A binder at this site on a bacterial luciferase family protein faced a mixed chemical problem. A strand offered backbone groups in need of hydrogen bonds, greasy side chains on that strand and a nearby helix needed cover from water, and acidic residues around them needed polar partners.

Target sequence: MTHKSAGPVSFGLDTFGDLTRSPAGDLLPADQVIRNVIEEAVLAEGVDVDFFGVGEHHRPDYAVSAPDVVLAAIASRTKRIRLGSSVVVLSSDDPVRVFERFSTLHAISRGRAELTVGRGSFTESFSLFGYDLSDYEVLFEEKLDLLRAVLDADRDDAAVSWEGSTRASISEQRLHPPTAAPLSA

Starting minibinder, 67 residues: LSEKVRRLLRRLVETEPTTPTLPAILRQLREREREYVPYAGMDFPVRMKNGGGGVLRIRPRSPRDRR

The two are predicted to dock like this:
Amino acid sequence: MTHKSAGPVSFGLDTFGDLTRSPAGDLLPADQVIRNVIEEAVLAEGVDVDFFGVGEHHRPDYAVSAPDVVLAAIASRTKRIRLGSSVVVLSSDDPVRVFERFSTLHAISRGRAELTVGRGSFTESFSLFGYDLSDYEVLFEEKLDLLRAVLDADRDDAAVSWEGSTRASISEQRLHPPTAAPLSA
Amino acid sequence: LSEKVRRLLRRLVETEPTTPTLPAILRQLREREREYVPYAGMDFPVRMKNGGGGVLRIRPRSPRDRR
């Protein structure tokens, strides 16, 4: 297959995964919106878009709350497009599980995964997951520190040890699955 | 000047009066790719083909890193 010559710039598309309307103007159900996001990524690859990102939201006006699952479906239907979060809501997630899901996506996609994390929308994720807003700063900072420790340990083929206040400590544990090449983060 | 170009990009990606599909919009961006070189490193809010919100990211391609 002849690949079209790459130009001087790279194009990426991030979708928020918000609810959309049919051509008739009716609000589409969330399951259809999720399927439409997957088809949009397949189309984006077909026109040589270089990156497709999927957001994470925990609100009634958004369909996508588990972007890694959606990205895995996209990965199995695409060959070249880079795939990533835009962004994982790290504050209300477990950095070890975030690593596991994105390491798995990296394996499925043969090295196309990109992990981007952020604080996210605090109101809906805090309420849903039972976090106190007074923990806003410590949740993100500690979980980012743990995510960095996990990514470094995987890169170095080493065990991770970590202590903090926002989750149980880890003592000399290895990460699963190990990456064959480092995740972009 | 730069804001006017941003608005043109936003309109081009969000809507096209005759061809509103994502493939048609992206083909137009590729055909005019050299005009976007000064905007490498910028992000633009856009409306996706299906009407959803999103961001168009423009980045320089690294030929040296392609090796």
């Amino acid at each position: 297959m002849t690949h079209k010559s790459a130009g001087p710039v790279s194009f990426g598309l991030d979708t928020f995964g918000d609810l959309t309307r049919s051509p008739a103007g009716d609000l589409l159900p969330a399951d259809q919106v999720i399927r439409n996001v997957i088809e949009e990524a397949v189309l984006a690859e077909g026109v040589d878009v270089d990156f497709f990102g999927v957001g994470e939201h925990h609100r009634p006006d958004y369909a996508v709350s588990a972007p890694d699952v959606v990205l895995a479906a996209i990965a199995s239907r695409t060959k070249r497009i880079r795939l990533g979060s835009s962004v994982v809501v790290l504050s209300s997630d477990d950095p070890v599980r975030v690593f596991e899901r994105f390491s798995t996506l990296h394996a499925i996609s043969r090295g196309r995964a990109e992990l981007t994390v952020g604080r996210g929308s605090f109101t809906e994720s805090f309420s849903l997951f039972g976090y106190d807003l007074s923990d806003y700063e410590v949740l993100f900072e500690e979980k980012l520190d743990l995510l960095r420790a996990v990514l470094d340990a995987d890169r170095d083929d080493a065990a991770v040890s970590w202590e903090g206040s926002t989750r149980a400590s880890i003592s000399e544990q290895r990460l699963h699955p190990p990456t064959a090449a480092p995740l972009s983060a | 000047l730069s804001e006017k170009v941003r608005r043109l990009l936003r309109r081009l990606v969000e809507t096209e009066p005759t061809t509103p599909t994502l493939p048609a919009i992206l083909r137009q961006l590729r055909e005019r790719e050299r005009e976007y070189v000064p905007y490498a490193g910028m992000d633009f809010p856009v409306r996706m083909k299906n009407g959803g919100g999103g961001v168009l990211r423009i980045r320089p391609r690294s030929p040296r890193d392609r090796r």

At the start, the binder's second strand paired with the target's backbone from S10 to F16, while its second helix lay across target P8, F11, V47 and V49. Each variant was built on and compared with the best design so far, called the reference. All structures were predicted, and the verdicts on binding were computed from them, not measured.

## Variant 1: N50D+R61P

Binder loop residue N50 hydrogen-bonded to target E40. Binder R61, in another loop, bonded to the target's backbone from G7 to V9 and formed a salt bridge with target D50. Predicted binding after N50D+R61P was weaker, and the binder could not be placed reliably. Either swap could be responsible: aspartate may repel E40, and proline lacks both arginine's charge and a backbone NH.

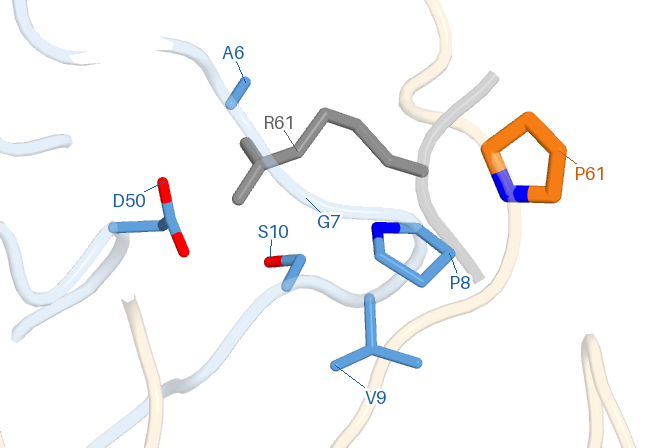
R61P laid onto the earlier pose near target G7, P8, V9 and D50, with the old side chain gray, the new one orange and target residues blue. Dashes in these pictures mark polar contacts in a single prediction; the text counts only contacts that most of the models share.

## Variant 2: L56P

L56, in the binder's second strand, rested against target F11 and L13. Adding L56P was expected to weaken binding. No trustworthy arrangement of the complex emerged. Proline fits poorly within a strand, so it probably disturbed the pairing while also removing hydrophobic cover.

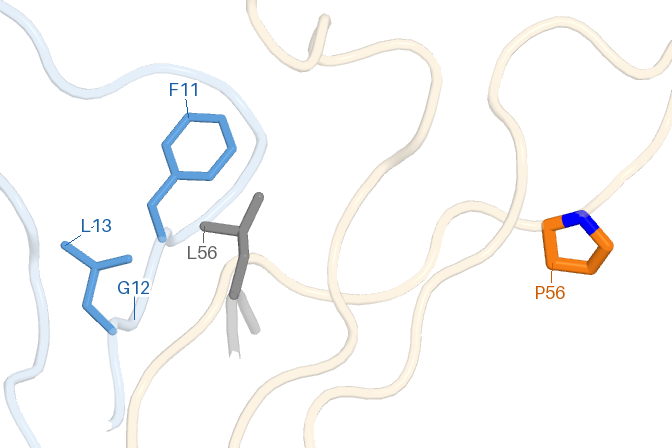
L56P laid onto the earlier pose beside target F11, G12 and L13.

## Variant 3: L22G+G52Y

Binder helix residue L22 grazed target L13, E40 and L43, and binder strand residue G52 grazed target D18 and T20. Modelled binding after L22G+G52Y was on par with the reference, so neither swap was kept. G22's backbone bonded to target E40, while Y52 bonded to target D14's backbone and leaned on T15. Binder M48 lost target L13 and T15, so gains and losses may have cancelled.

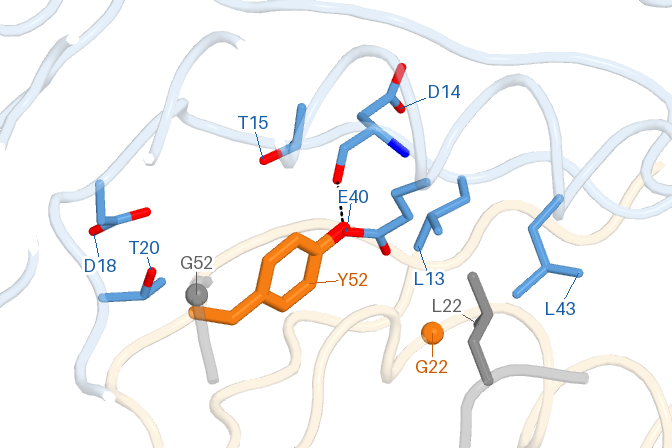
L22G+G52Y with target D14, T15, D18, E40 and L43.

## Variant 4: L56R+R57Y

Beside binder L56 and its hold on target F11 and L13, binder R57 paired with target G12, touched F51 and formed a salt bridge with D14. My read on L56R+R57Y: probably a loss in predicted affinity. The binder's position became uncertain. Putting charge on a greasy patch and giving up a salt bridge were both plausible causes.

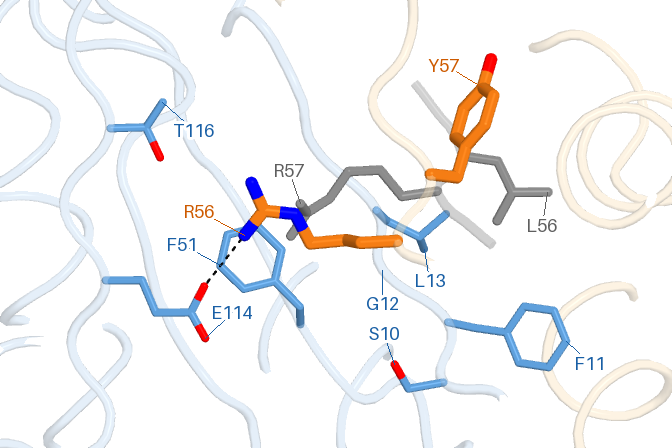
L56R+R57Y near target F11, G12, L13 and F51.

## Variant 5: P60S

P60, at the end of the binder's second strand, only brushed target P8 and V9. Computed binding after P60S was about the same, and the reference stood. Serine still brushed P8, and binder R61 settled against that residue too. The proline ring apparently contributed little.

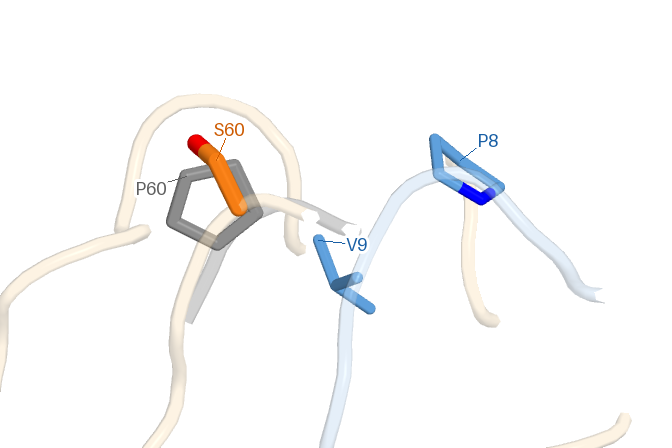
P60S beside target P8 and V9.

## Variant 6: L29E+R57I

Binder helix residue L29 lightly touched target F11, while binder R57 engaged target G12, D14 and F51. Adding L29E+R57I was predicted to loosen binding, and it left no dependable model of the interface. Isoleucine suits strands but cannot pair with D14's charge, and glutamate may have been a poor neighbour for F11.

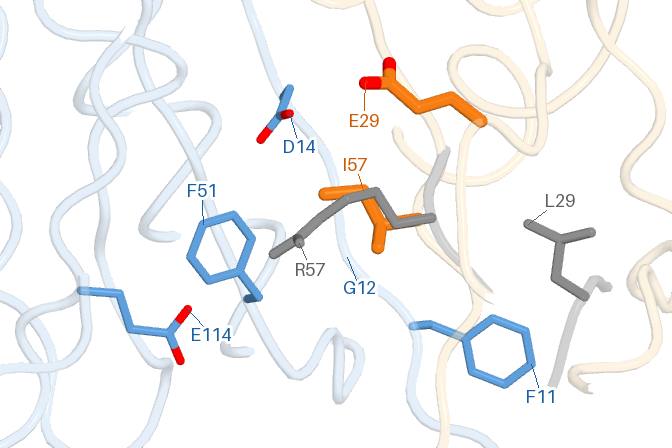
L29E+R57I with target F11, G12, D14 and F51.

## Variant 7: V55N+L56H

Binder V55 paired with target D14's backbone and lay against F16, and binder L56 covered target F11 and L13. Predicted binding after V55N+L56H was worse than the reference's. The new contacts could not be trusted, but more polar side chains likely suited these hydrophobic partners less well. Asparagine also favors strands less than valine does.

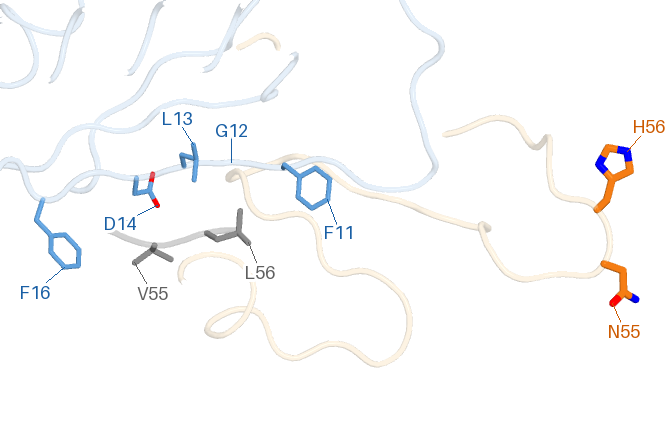
V55N+L56H laid onto the earlier pose near target F11, L13, D14 and F16.

## Variant 8: N50D+R57Y

Binder N50 and R57 each had an acidic partner on the target, E40 and D14 respectively. My read on N50D+R57Y: probably a drop in computed affinity. The complex had no well-defined geometry. Both swaps made the binder less positive, a plausible handicap at an acidic site, though neither was tested alone.

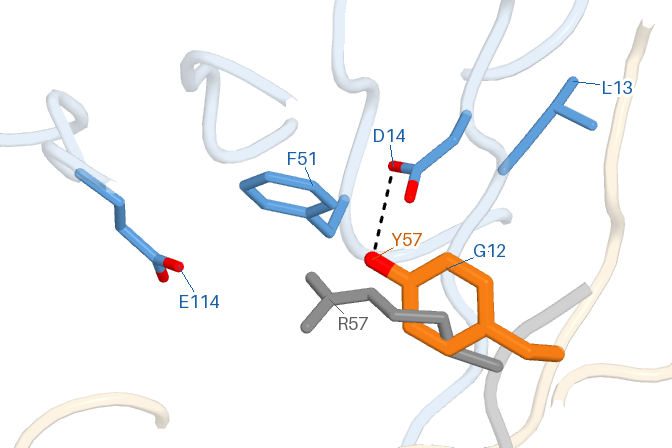
R57Y near target G12, D14 and F51.

## Variant 9: M48T+I58H

M48, in the binder's first strand, contacted target L13, T15 and E40. I58, in its second, sat against target V9 and F11. Modelled binding after M48T+I58H was weaker, with no convincing placement. Both swaps traded hydrophobic surface for polar groups, which may have left the target's strand poorly covered.

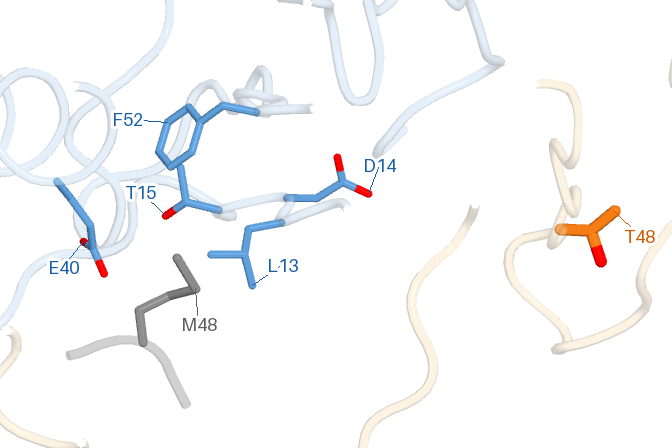
M48T laid onto the earlier pose near target L13, T15 and E40.

## Variant 10: V46F+G53T

V46, in the binder's first strand, had no lasting target contact. Binder G53 bonded through its backbone to target F16 and D18. Adding V46F+G53T was expected to tighten binding, and this variant became the reference.

F46 just reached target L13 and D14. T53 kept the backbone bonds and added packing and a hydrogen bond with D18. Binder N50 gained target T20 and R21, while binder M48 lost its contacts. Threonine's hydroxyl and taste for strands may have helped, as may phenylalanine's reach, but the credit could not be divided.

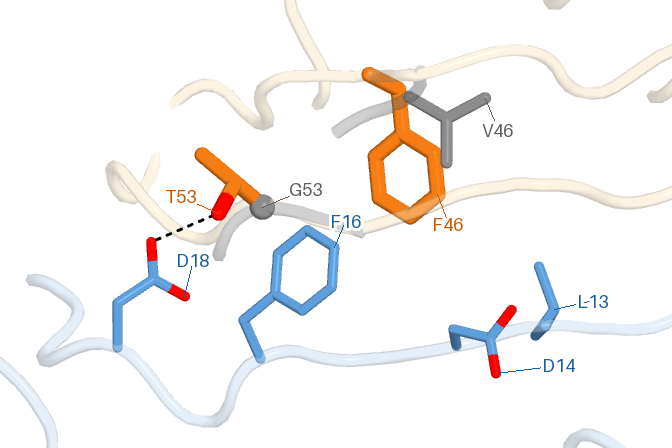
V46F+G53T with target L13, D14, F16 and D18.

## Variant 11: L8A+F46L

L8, in the binder's first helix, made no consistent contact with the target, and binder F46 skimmed target L13 and D14. Computed binding after L8A+F46L was worse than the reference's, and the docking became unreliable. Such slight contacts did not explain the result. Either smaller side chain might have loosened the binder's own fold.

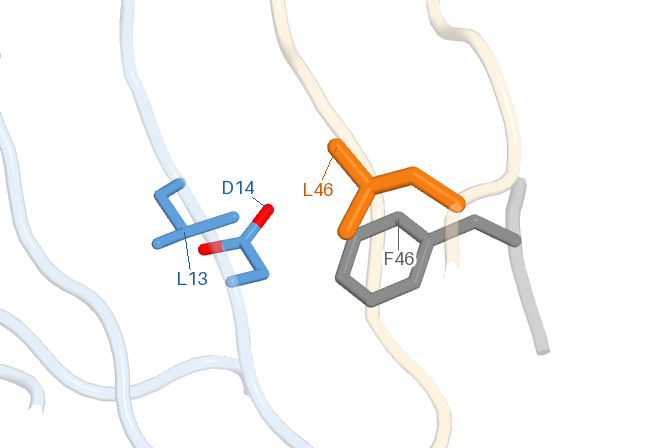
F46L beside target L13 and D14.

## Variant 12: P23M

P23, early in the binder's second helix, had touched target V47 at the start but had no stable partner in the current reference. My read on P23M: probably a large gain in predicted affinity. It was carried forward.

M23 nestled against L43, A44 and V47 on the target's helix. Elsewhere, binder L56 regained target F11, and binder T53 lost its backbone bond to target F16. A flexible hydrophobic chain likely fitted a patch that proline was too short to cover.

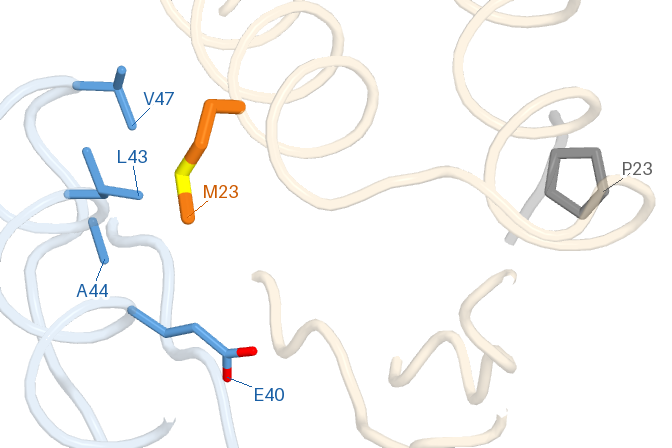
P23M near target L43, A44 and V47, with the old binder laid onto the new pose.

## Variant 13: G51Y

G51, at the start of the binder's second strand, made glancing contact with target D18 and T20. Predicted binding after G51Y was much weaker, and no credible complex formed. The old contacts offered little explanation. Coming straight out of a loop, this position may need glycine's small size or unusual backbone angles.

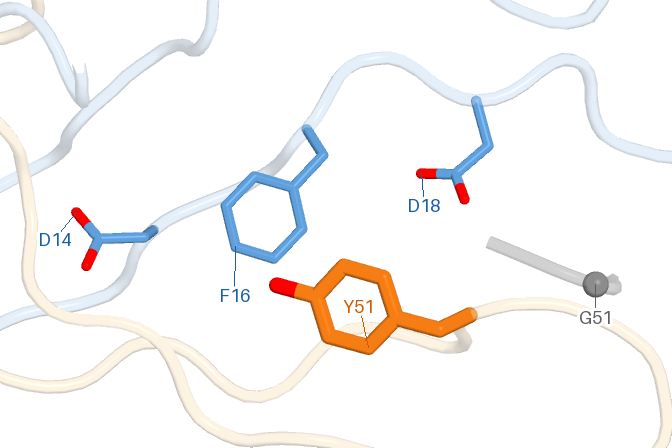
G51Y laid onto the earlier pose near target D14, F16 and D18.

## Variant 14: L29V+D65E

Binder L29 now rested on target F11. D65, in the binder's tail, bonded to target S10 and formed a salt bridge with target R82. Adding L29V+D65E made no real difference to expected binding, and the pair was not kept. V29 still met F11, and E65 kept the salt bridge without the S10 bond. Both swaps seemingly preserved enough of the original chemistry.

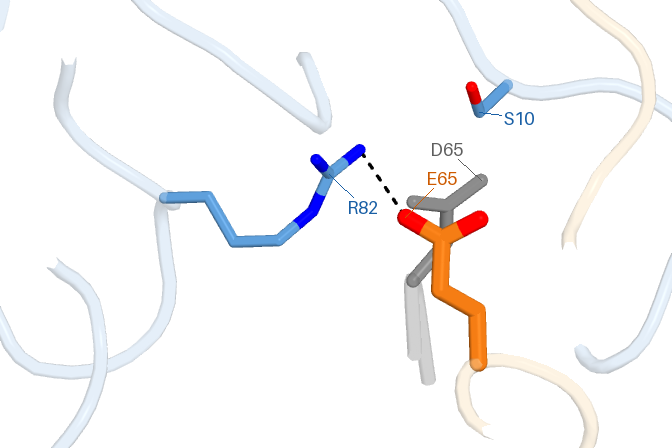
D65E with target S10 and R82.

## Variant 15: L26N

L26, in the binder's second helix, lay against target V47. Modelled binding after L26N was far worse than the reference's. Yet N26 hydrogen-bonded to V47's backbone and touched target V49. The new bond probably could not repay the cost of stripping water from an amide and losing leucine's hydrophobic contact.

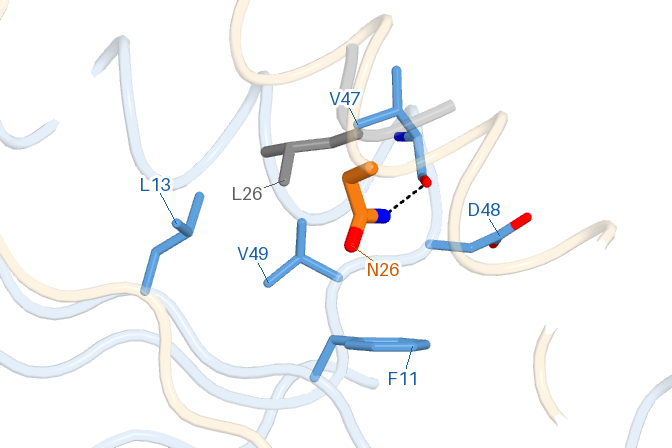
L26N near target F11, V47, D48 and V49.

## Variant 16: M23W

Binder M23 covered target L43, A44 and V47. My read on M23W: probably a large loss in computed affinity. Tryptophan kept those partners and added target L13 and E40, while binder R27 lost target V47. The rigid, bulky ring may have kept the helix from seating well, despite touching more of the target.

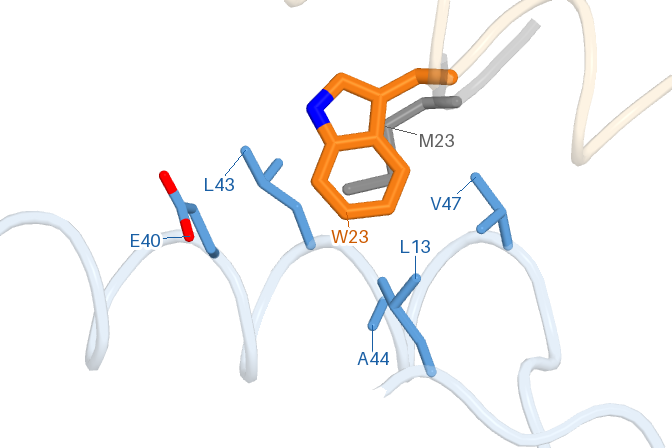
M23W with target L13, E40, L43, A44 and V47.

## Variant 17: Y36V

Y36, late in the binder's second helix, leaned on target V9 and F11. Predicted binding after Y36V was stronger, making this the new reference. Valine kept the same partners, and binder E33 lost a bond to target G7's backbone, so the contacts did not explain the gain. Perhaps a compact hydrophobic group was easier to accommodate.

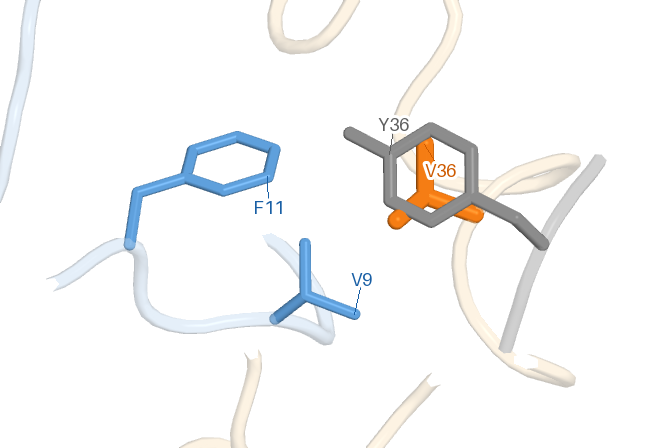
Y36V beside target V9 and F11.

## Variant 18: R66K

R66, in the binder's tail, had no persistent target partner. Adding R66K was expected to leave binding about the same, and the reference stayed. Lysine merely grazed target A6, as might be expected of a like-for-like charge at the edge of the interface.

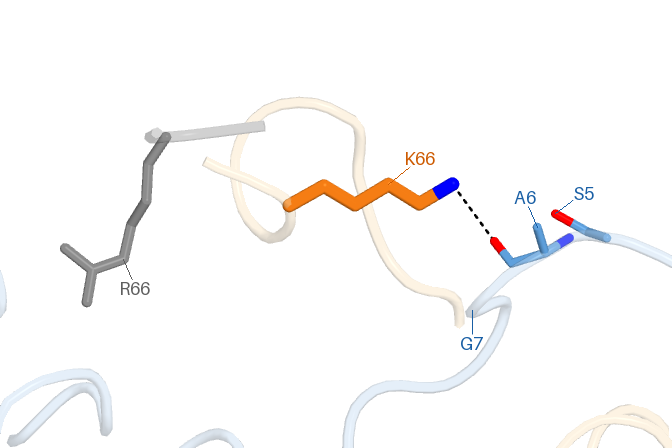
R66K near target S5, A6 and G7, with the old binder laid onto the new pose.

## What the predictions favored

The best design carried P23M+Y36V+V46F+G53T. It was predicted to bind far better than the start, with a confidently modelled interface.

Final sequence: LSEKVRRLLRRLVETEPTTPTLMAILRQLREREREVVPYAGMDFPFRMKNGGTGVLRIRPRSPRDRR

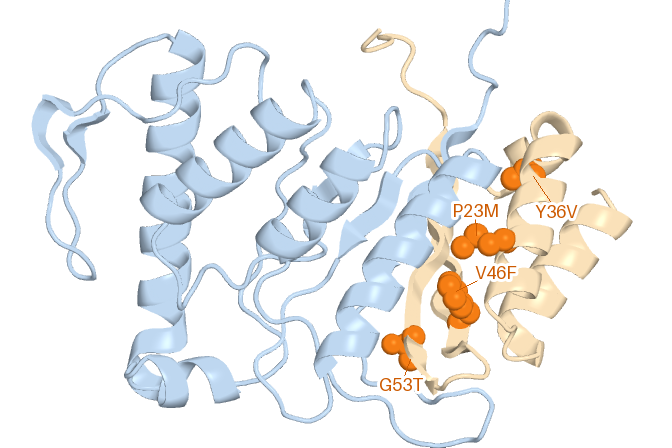
The whole final complex, with the target pale blue, the binder pale orange and the side chains that differ from the start as orange spheres.

The predictions favored an intact binder strand, with T53, V55, R57 and R59 pairing with target F16, D14, G12 and S10. Hydrophobic binder residues V55, L56 and I58 covered target F16 and F11, while binder R57 and R61 met the charges of target D14 and D50. Much of that evidence came from double swaps. Likewise, binder F46 by target L13 and binder T53 by target D18 were favored only as a pair.

Along the binder's second helix, the models preferred hydrophobic side chains of moderate size: methionine at 23 for target L43, A44 and V47, leucine at 26 for target V47 and V49, and valine at 36 for target V9 and F11. Leucine or valine served at 29, and the swaps tried at binder positions 22, 52, 60, 65 and 66 made little difference.

The clearest things to avoid in the binder, by these predictions, were proline at 56, tyrosine in place of G51, asparagine at 26 and tryptophan at 23. The last two carried a wider lesson: a new hydrogen bond or a broader footprint did not guarantee better predicted binding.